# Reading a nanobody interface one side chain at a time

The target is a MobA-like NTP transferase domain-containing protein from the PVC group of bacteria: MRKIGAVVLAAGGSSRLGRPKQLLSFRGETLVRRAVRAATEAQCDPVIVVIGPDGEAIRDELRATSALLVENAEWQNGLGTSIRCGLHQCADSIDAIVLLACDQPLVNATVVAALIAAHEKTGKPIVASSYAETVGIPALFDRSCFEALLALPDNSGAKSLIAARPDDVASILFEGGAVDIDTPEDFERLR

The starting binder is a nanobody (VHH): EVQLVESGGGVVQPGGSLRLSCAASGFTSDVLFLSWVRQAPGKGPEWVSAINVRGGSTYYADSVKGRFTISRDNSKNTLYLQMNSLRPEDTALYYCAKDFEVSGFRISIISSQGTLVTVSS

Co-folded model of the target and the binder:
């Protein structure tokens, strides 16, 4: 049985309404807890949450969960630092990793499970999400991709690796992935 | 492992014809659509044509309608694109793709190399 871990990228410094964006509620649950639940219910283990240095409120929010939190002091340098930080925590113990963001509230366990199932069916080392004419996260990366993930430039996300290796990629169509919470209008539209 | 390998590109004069082929390993009965996508220099990808595997219905972008014909040969697991009346704006890398369903989600696999079509005098 393959062991699939997950990394939830939660280190962003944006505040909305006087609160960290990760702690905004959507359908009765904070964004960060929703991401953790999506991974845990899809049977990802371990689930690593990458937070910034001022992440104590996020630690409190996740205290009752099985998620393992890791602090990335370099988060402002870019997503590559957070991916590397999270993957370092579990790379030796897993066969593949799922990368999730907090700001995609429509990601759920069904989507994460579909990434895993597509990986099994296609044999592709990368399974990415396709939305808004782009391909990106949530995405699964087989262990064979870990060296490349760890070598990402600080200011790069996983999208650049996905784009560079089309032979290695299967895509799931997930239009819900185009929905993110960046503005008050986005949040009001999703209520 | 599922793999798509395309061929048949080349250099042709305006008004000429080419036939592209795409061979699919791991091609199975659960495929919903087979399609062609192209990317011209300096542009984003453009969907060109698709065929519904079950019903045989064919679909074309307006820019190629009447000039290109998509078809497939089930016995050889091969997808074709017959391109007639080629124009300089058809110059692009042409990729093939297949779509199937897993757990209610559409899964797409797209060929990686592409086959280059160059239309110039």
């Amino acid at each position: 049985m393959r062991k699939i871990g997950a990394v939830v990228l939660a280190a962003g410094g944006s505040s909305r309404l006087g609160r960290p964006k990760q702690l905004l509620s959507f359908r009765g649950e904070t964004l960060v807890r929703r991401a953790v639940r999506a991974a845990t219910e899809a049977q990802c283990d371990p689930v690593i949450v990458v937070i910034g240095p001022d992440g104590e409120a996020i630690r409190d929010e996740l205290r009752a969960t099985s998620a393992l939190l890791v602090e990335n002091a370099e988060w402002q340098n870019g997503l590559g630092t957070s991916i590397r930080c999270g993957l370092h925590q579990c790379a030796d113990s897993i066969d593949a990793i799922v990368l999730l963001a907090c700001d995609q509230p429509l990601v759920n366990a069904t989507v994460v499970a579909a990434l895993i199932a597509a990986h099994e069916k296609t044999g592709k080392p990368i399974v990415a999400s396709s939305y808004a004419e782009t391909v990106g996260i949530p995405a699964l990366f087989d262990r064979s991709c870990f060296e490349a993930l760890l070598a990402l430039p600080d200011n790069s996300g996983a999208k650049s690796l996905i784009a560079a290796r089309p032979d290695d990629v299967a895509s799931i169509l997930f239009e819900g992935g185009a929905v993110d919470i960046d503005t008050p209008e986005d949040f009001e539209r999703l209520r | 492992e599922v793999q798509l390998v395309e061929s048949g590109g080349g250099v042709v004069q305006p008004g000429g014809s080419l036939r592209l082929s795409c061979a699919a390993s791991g091609f199975t009965s659960d495929v919903l659509f087979l399609s062609w996508v192209r990317q011209a220099p300096g542009k984003g990808p453009e969907w060109v044509s698709a065929i519904n595997v079950r019903g045989g219905s064919t679909y074309y972008a307006d820019s190629v309608k009447g000039r290109f014909t998509i078809s497939r040969d089930n016995s050889k697991n091969t997808l074709y694109l017959q391109m007639n009346s080629l124009r300089p704006e058809d110059t692009a890398l042409y990729y093939c793709a297949k779509d199937f369903e897993v757990s209610g989600f559409r899964i797409s696999i797209i060929s990686s190399q592409g086959t280059l079509v160059t239309v110039s005098s």

Residues are numbered sequentially along each chain, without an antibody numbering scheme. None of these binders has been made or assayed, so every structure and outcome is a prediction.

The site centres on a target helix, running from about Thr110 to Thr122, and a neighbouring strand from Val169 to Phe174. The nanobody's third binding loop, CDR3, lies along both. Its Arg106 and Ser108 form backbone hydrogen bonds with target Leu173 and Ser171, while binder Asp30 and Glu1 form salt bridges with target Lys121 and Lys124. Each round mutates the best design so far, called the incumbent, and only an improvement replaces it.

## The loops and the target helix

Round 1 is Val102Arg, at a CDR3 valine that rests against target Ala117 and Lys121. How does it look for binding? Very poor: predicted binding deteriorates sharply, and the variant cannot be placed on the target with confidence. Arginine is long and positively charged, so it probably both crowds the helix and repels Lys121.

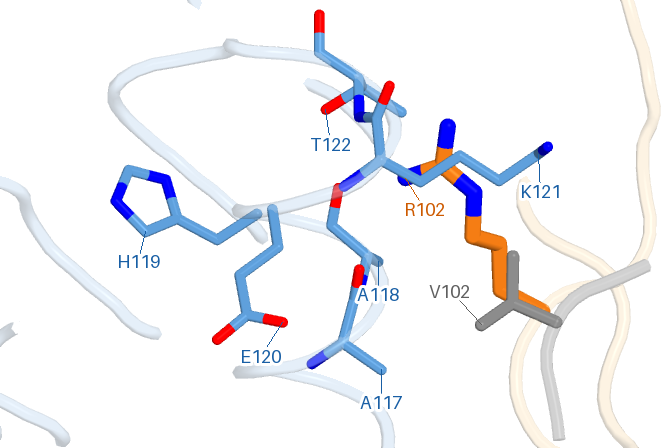
Val102Arg laid onto the earlier pose near target Ala117, Ala118 and Lys121, with the old side chain gray, the new one orange and target residues blue. Here and below, any dashes link polar atoms that lie close in one sampled model; a bond that most other predictions lack is treated as absent in the text.

Round 2 pairs Leu32Ile in CDR1 with Gly55Asp in CDR2, at positions that make no steady contact with the target. Could the pair boost affinity? Yes, binding is predicted to improve, and this variant becomes the incumbent. Neither new residue holds a target contact, and binder Phe100 loses its contact with target Lys121. The contacts do not explain the gain, and neither mutation can be credited alone.

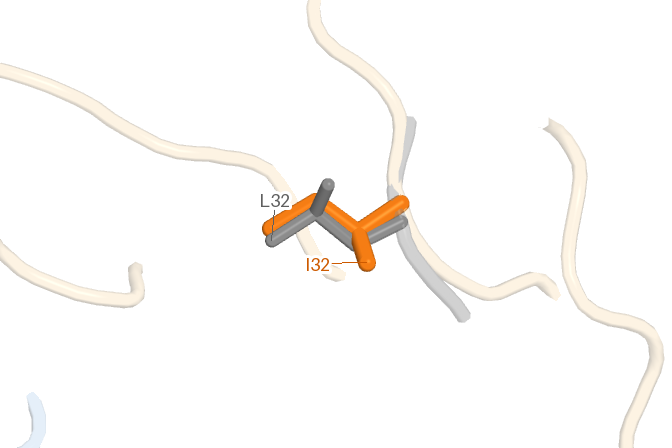
Leu32Ile, with no target residue near enough to draw.

Round 3 is Phe100Glu, replacing a CDR3 ring that now leans on target Thr122. Is this a stronger binder than the incumbent, or a weaker one? A far weaker one in the prediction, with no reliable bound arrangement. The likely cost is trading a nonpolar surface for a charge that prefers to stay in water.

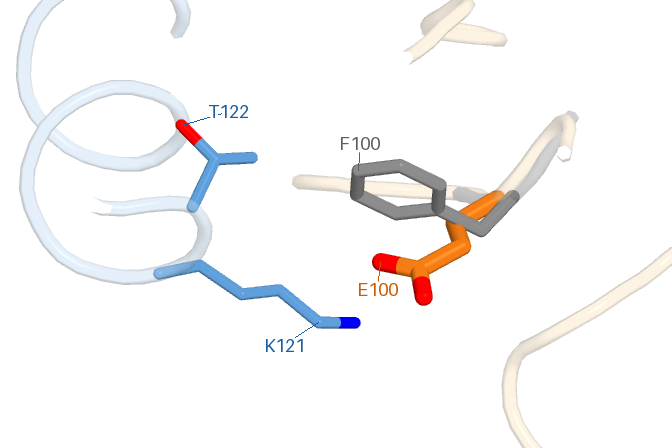
Phe100Glu beside target Lys121 and Thr122.

Round 4 combines Phe100Glu with Ile107Leu. In the incumbent, Phe100 touches target Thr122, and Ile107 sits between target Ala118 and Ile172. What happens to the thermodynamic favourability of binding? It is computed to go down. Glu100 forms a salt bridge with target Lys121, and Leu107 adds target Ala170 to the old contacts. However, binder Glu1 and Ile109 let go of target Lys124, and binder Val2 loses its backbone hydrogen bond to Thr122. The drop is milder than with Phe100Glu alone, so leucine seems to help in this setting, but the pair does not make up for the ring.

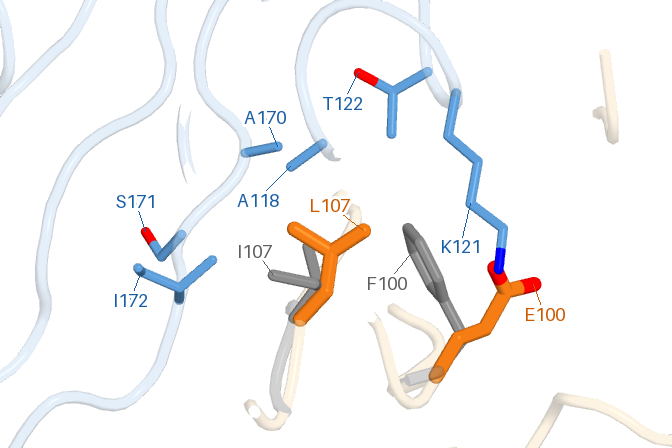
Phe100Glu and Ile107Leu among target Ala118, Lys121, Thr122, Ala170 and Ile172.

Round 5 is Val102Tyr, where the incumbent's valine touches target Ala117. How does a tyrosine look here? Poor, as modelled binding deteriorates. The ring reaches both Ala117 and Lys121 on the target, but binder Ser103 leaves target Ala114 and binder Glu1 loses its salt bridge. A bulky residue may gain contact locally while pushing its neighbours off the surface.

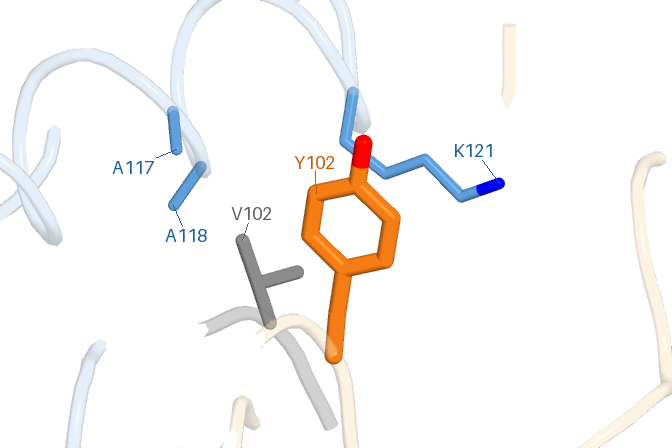
Val102Tyr beside target Ala117, Ala118 and Lys121.

Round 6, Phe100Thr, puts a small neutral residue in place of the ring against target Thr122. Could that raise affinity? No, it is expected to reduce it. Thr100 only grazes target Lys121, and binder Ile109 loses contact with target Lys124. Since both threonine and glutamate fall short, the position seems to benefit from a broad nonpolar side chain.

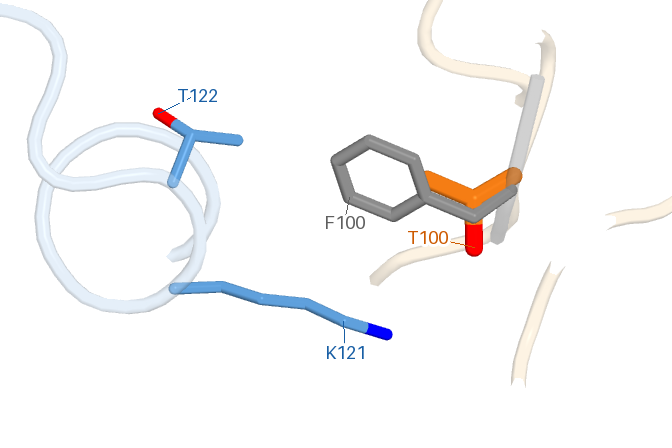
Phe100Thr beside target Lys121 and Thr122.

Round 7 is Ser103Lys, at a serine that touches target Ala114. Is the variant stronger or weaker than the incumbent? Neither: it is predicted to bind about equally well, and the incumbent stays. Lys103 stretches across target Ala113, Ala114 and Ala117, and binder Phe100 regains target Lys121. The cost of restraining a flexible lysine may cancel the added contact.

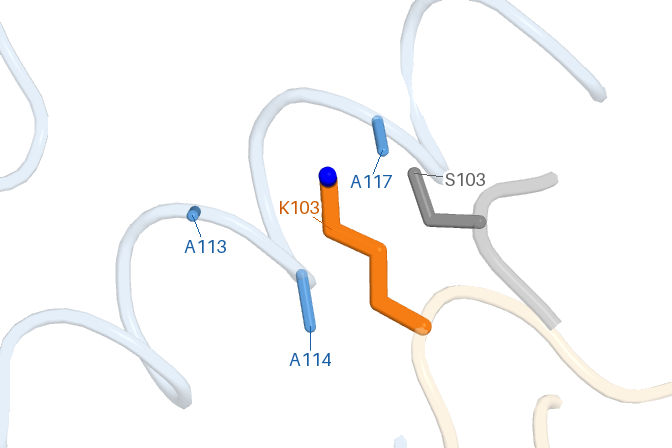
Ser103Lys along target Ala113, Ala114 and Ala117.

## Between helix and strand

Round 8, Ile107Val, trims one carbon from the side chain lodged between target Ala118 and Ile172. How is the favourability of binding affected? It goes up in the prediction, and Val107 is carried forward. Valine touches the same target residues, so the contacts alone give no reason. One possibility is that it fits the space a little more easily in this design.

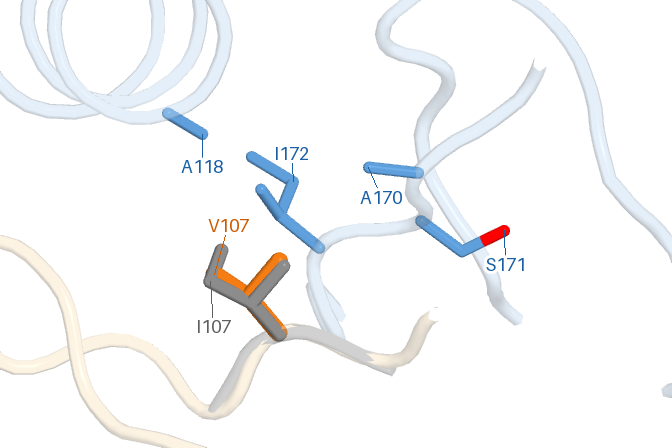
Ile107Val among target Ala118, Ala170, Ser171 and Ile172.

## Around the edges of the interface

Round 9 is Phe33Gly, which removes a CDR1 ring that has no steady target contact. How does that look for binding? Promising: predicted binding improves, giving a new incumbent. Gly33 makes no steady contact either, but the nanobody shifts on the target and its framework joins the interface. Binder Gln39 hydrogen bonds to the backbone of target Ala163, binder Glu46 meets target Glu133, and binder Trp47 settles against target Leu173. Meanwhile binder Glu1 and Val2 release target Lys124 and Thr122. Removing the ring plausibly makes room for this new seating.

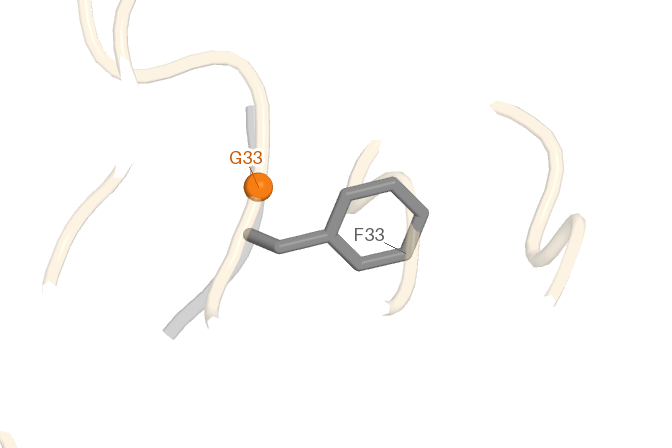
Phe33Gly, with no target residue near enough to draw.

Round 10 is Ile110Leu, near the end of CDR3, where the isoleucine only brushes target Pro166 and Asp167. Could it strengthen binding? No, it is predicted to weaken it. Leu110 lightly touches target Pro166 and Val169, and binder Pro45 gains target Ala163, but binder Trp47 comes off target Leu173. The two side chains are isomers, which suggests that shape here influences how the framework sits.

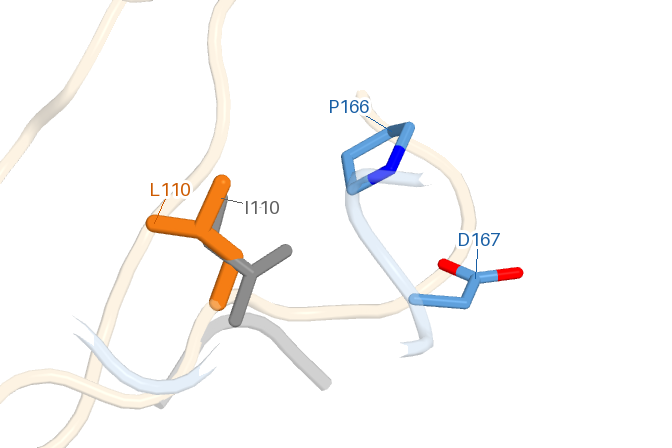
Ile110Leu near target Pro166 and Asp167.

Round 11, Ser103Thr, adds a methyl group to the serine against target Ala114. Does this make a stronger binder or a weaker one? Neither, as computed binding is about the same, and serine stays. Thr103 skims target Ala114 and Ala117. Together with the lysine result, this points to a tolerant position.

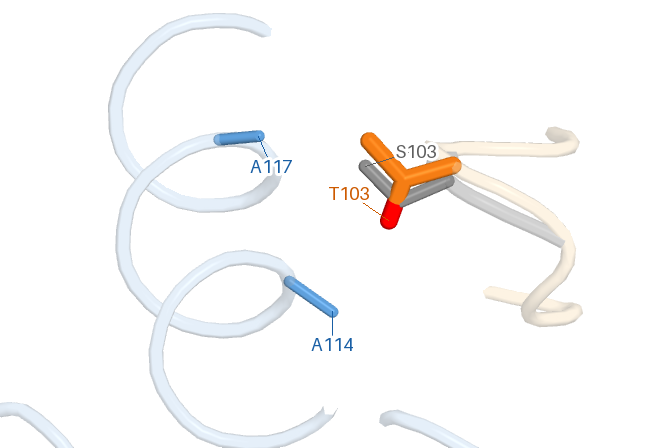
Ser103Thr near target Ala114 and Ala117.

## CDR3 along the hydrophobic face

Round 12 combines Phe105Val and Ile109Leu. Binder Phe105 spans target Thr110, Val111 and Ala114 on the helix and Ile172 and Phe174 on the strand. Binder Ile109 lies against target Thr122, Lys124 and Ala170. What happens to the favourability of binding? It falls steeply in the prediction. Val105 keeps only Ala114 and Ile172, Leu109 loses Ala170, and binder Val102 slips off target Ala118. Valine looks too small to fill the ring's place, although either mutation could contribute to the loss.

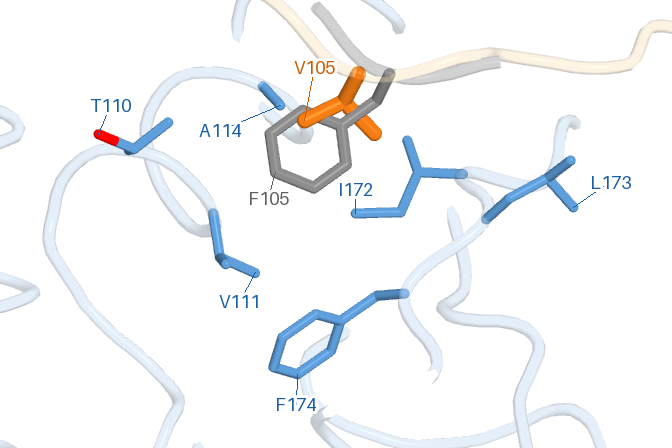
Phe105Val among target Thr110, Val111, Ala114, Ile172 and Phe174.

Round 13 pairs Val53Ile, at a CDR2 position without steady target contact, with Val107Ile, which restores isoleucine between target Ala118 and Ile172. How does the pair look? Unremarkable, with predicted binding essentially unchanged, so the incumbent stays. Ile53 finds no steady partner and Ile107 keeps the valine's, while binder Val102 and Ile109 lose target Lys121 and Lys124, respectively. Valine's advantage in round 8 may depend on the earlier pose, or Val53Ile may offset its loss.

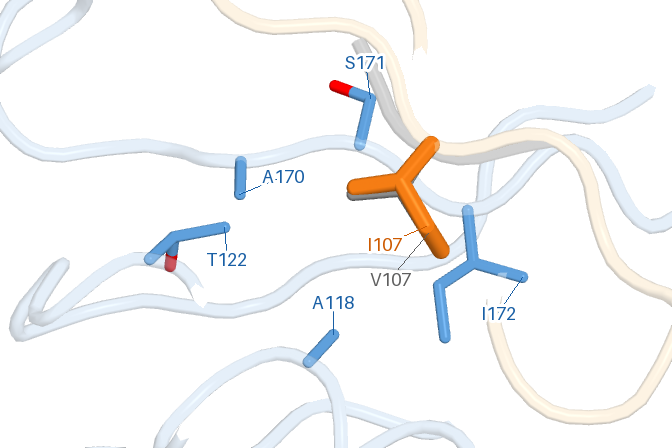
Val107Ile among target Ala118, Thr122, Ala170 and Ile172.

Round 14 brings Val102Ser and Val107Leu. Val102 now touches target Ala117, Ala118 and Lys121, and Val107 touches target Ala118 and Ile172. Could these mutations boost affinity? No, they are expected to reduce it greatly. Ser102 makes only glancing contact with the two alanines, and Leu107 keeps Ala118 but trades Ile172 for target Thr122 and Ala170. Binder Asp30 and Ile109 also lose their packing against target Lys121 and Lys124. A small polar serine probably covers the alanines poorly, but its effect cannot be separated from the leucine's.

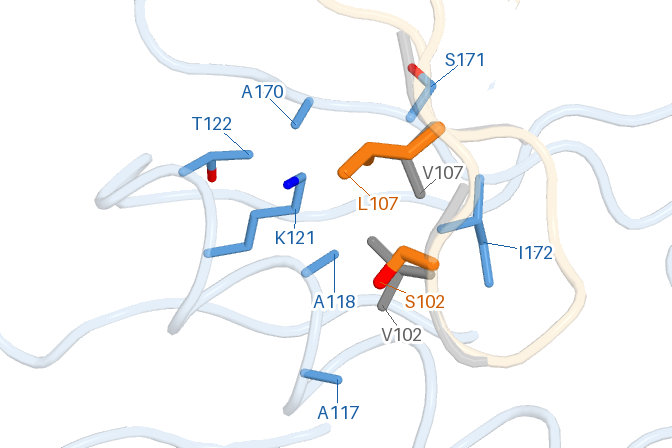
Val102Ser and Val107Leu among target Ala117, Ala118, Lys121, Thr122, Ala170 and Ile172.

Round 15, Ile110Val, shortens the binder side chain that brushes target Pro166 and Asp167. Is the result stronger or weaker than the incumbent? Weaker, according to the prediction. Val110 has no steady target contact, and binder Val102 loses target Lys121. With leucine also falling short, both the length and the branching of isoleucine may help to position the loop.

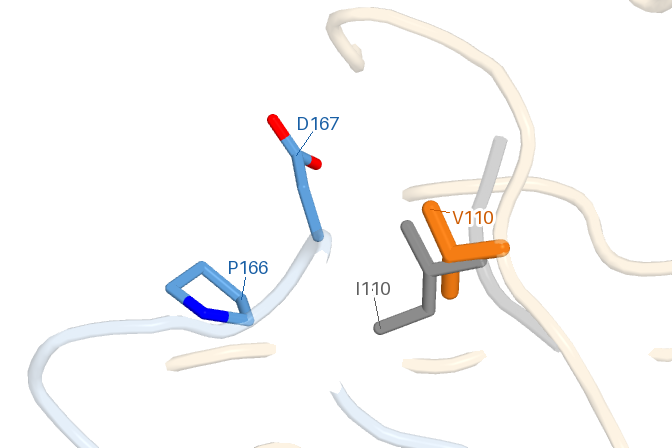
Ile110Val near target Pro166 and Asp167.

Round 16 joins Phe105Leu with Arg106Trp. Phe105 bridges the target's helix and strand, and the backbone of Arg106 hydrogen bonds to target Leu173. How does the favourability of binding respond? It is computed to drop a long way, and the nanobody adopts a different pose. Leu105 now meets target Thr110, Phe174 and Ala178, while Trp106 lies against target Ile181, Phe187 and Leu190, without the bond to Leu173. These new hydrophobic contacts appear to be a poor substitute for the original fit along the strand.

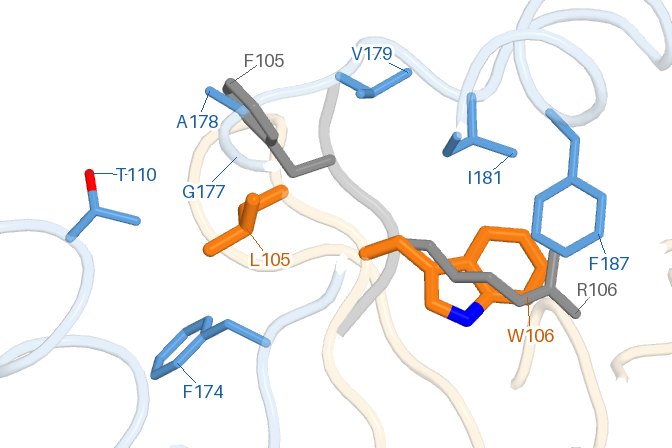
Phe105Leu and Arg106Trp, with the old binder laid onto the new pose, near target Thr110, Phe174, Ala178, Ile181 and Phe187.

Round 17 is Phe105Leu alone, at the ring that touches target Thr110, Val111, Ala114, Ile172 and Phe174. How does it look for binding? Very poor, with a large predicted loss. Leu105 retains only Ala114, and binder Val102 loses target Lys121. Replacing the ring is therefore enough to do serious harm, probably because leucine lacks the reach and flat surface to span helix and strand.

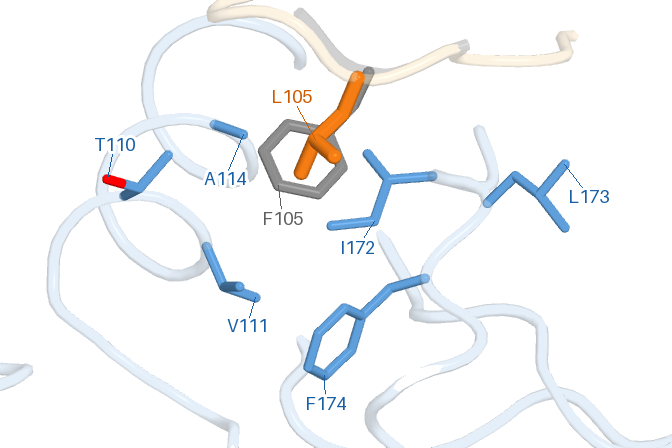
Phe105Leu among target Thr110, Val111, Ala114, Ile172 and Phe174.

## The whole interface

The best design is the incumbent from round 9: EVQLVESGGGVVQPGGSLRLSCAASGFTSDVIGLSWVRQAPGKGPEWVSAINVRDGSTYYADSVKGRFTISRDNSKNTLYLQMNSLRPEDTALYYCAKDFEVSGFRVSIISSQGTLVTVSS

It carries Leu32Ile, Phe33Gly, Gly55Asp and Ile107Val. It is predicted to bind far better than the starting nanobody, with moderate confidence in the modelled interface.

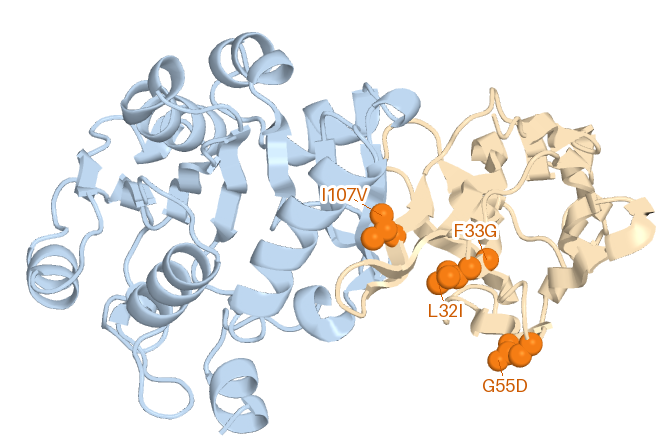
The final complex, with the target pale blue, the binder pale orange and side chains that differ from the start as orange spheres.

The predictions favor a binder that lays nonpolar CDR3 side chains across the target's helix and strand, with the backbone of binder positions 106 and 108 paired to target Leu173 and Ser171. The clearest preference is for phenylalanine at binder position 105. Phenylalanine also suits position 100, and compact valines suit positions 102 and 107, though the margin over isoleucine at 107 is uncertain. Binder Ile110 is preferred despite its light contact, while position 103 accepts serine, threonine or lysine. Binder Ile109 and the salt bridge from binder Asp30 to target Lys121 extend the interface, but neither is tested alone.

Away from direct contact, the predictions favor glycine at binder position 33, which comes with framework contacts through Gln39 and Trp47, and they favor Ile32 and Asp55 as a pair. The changes to avoid are bulky residues at 102, especially a positively charged one, small polar or acidic residues at 100, and smaller aliphatic replacements for the ring at 105.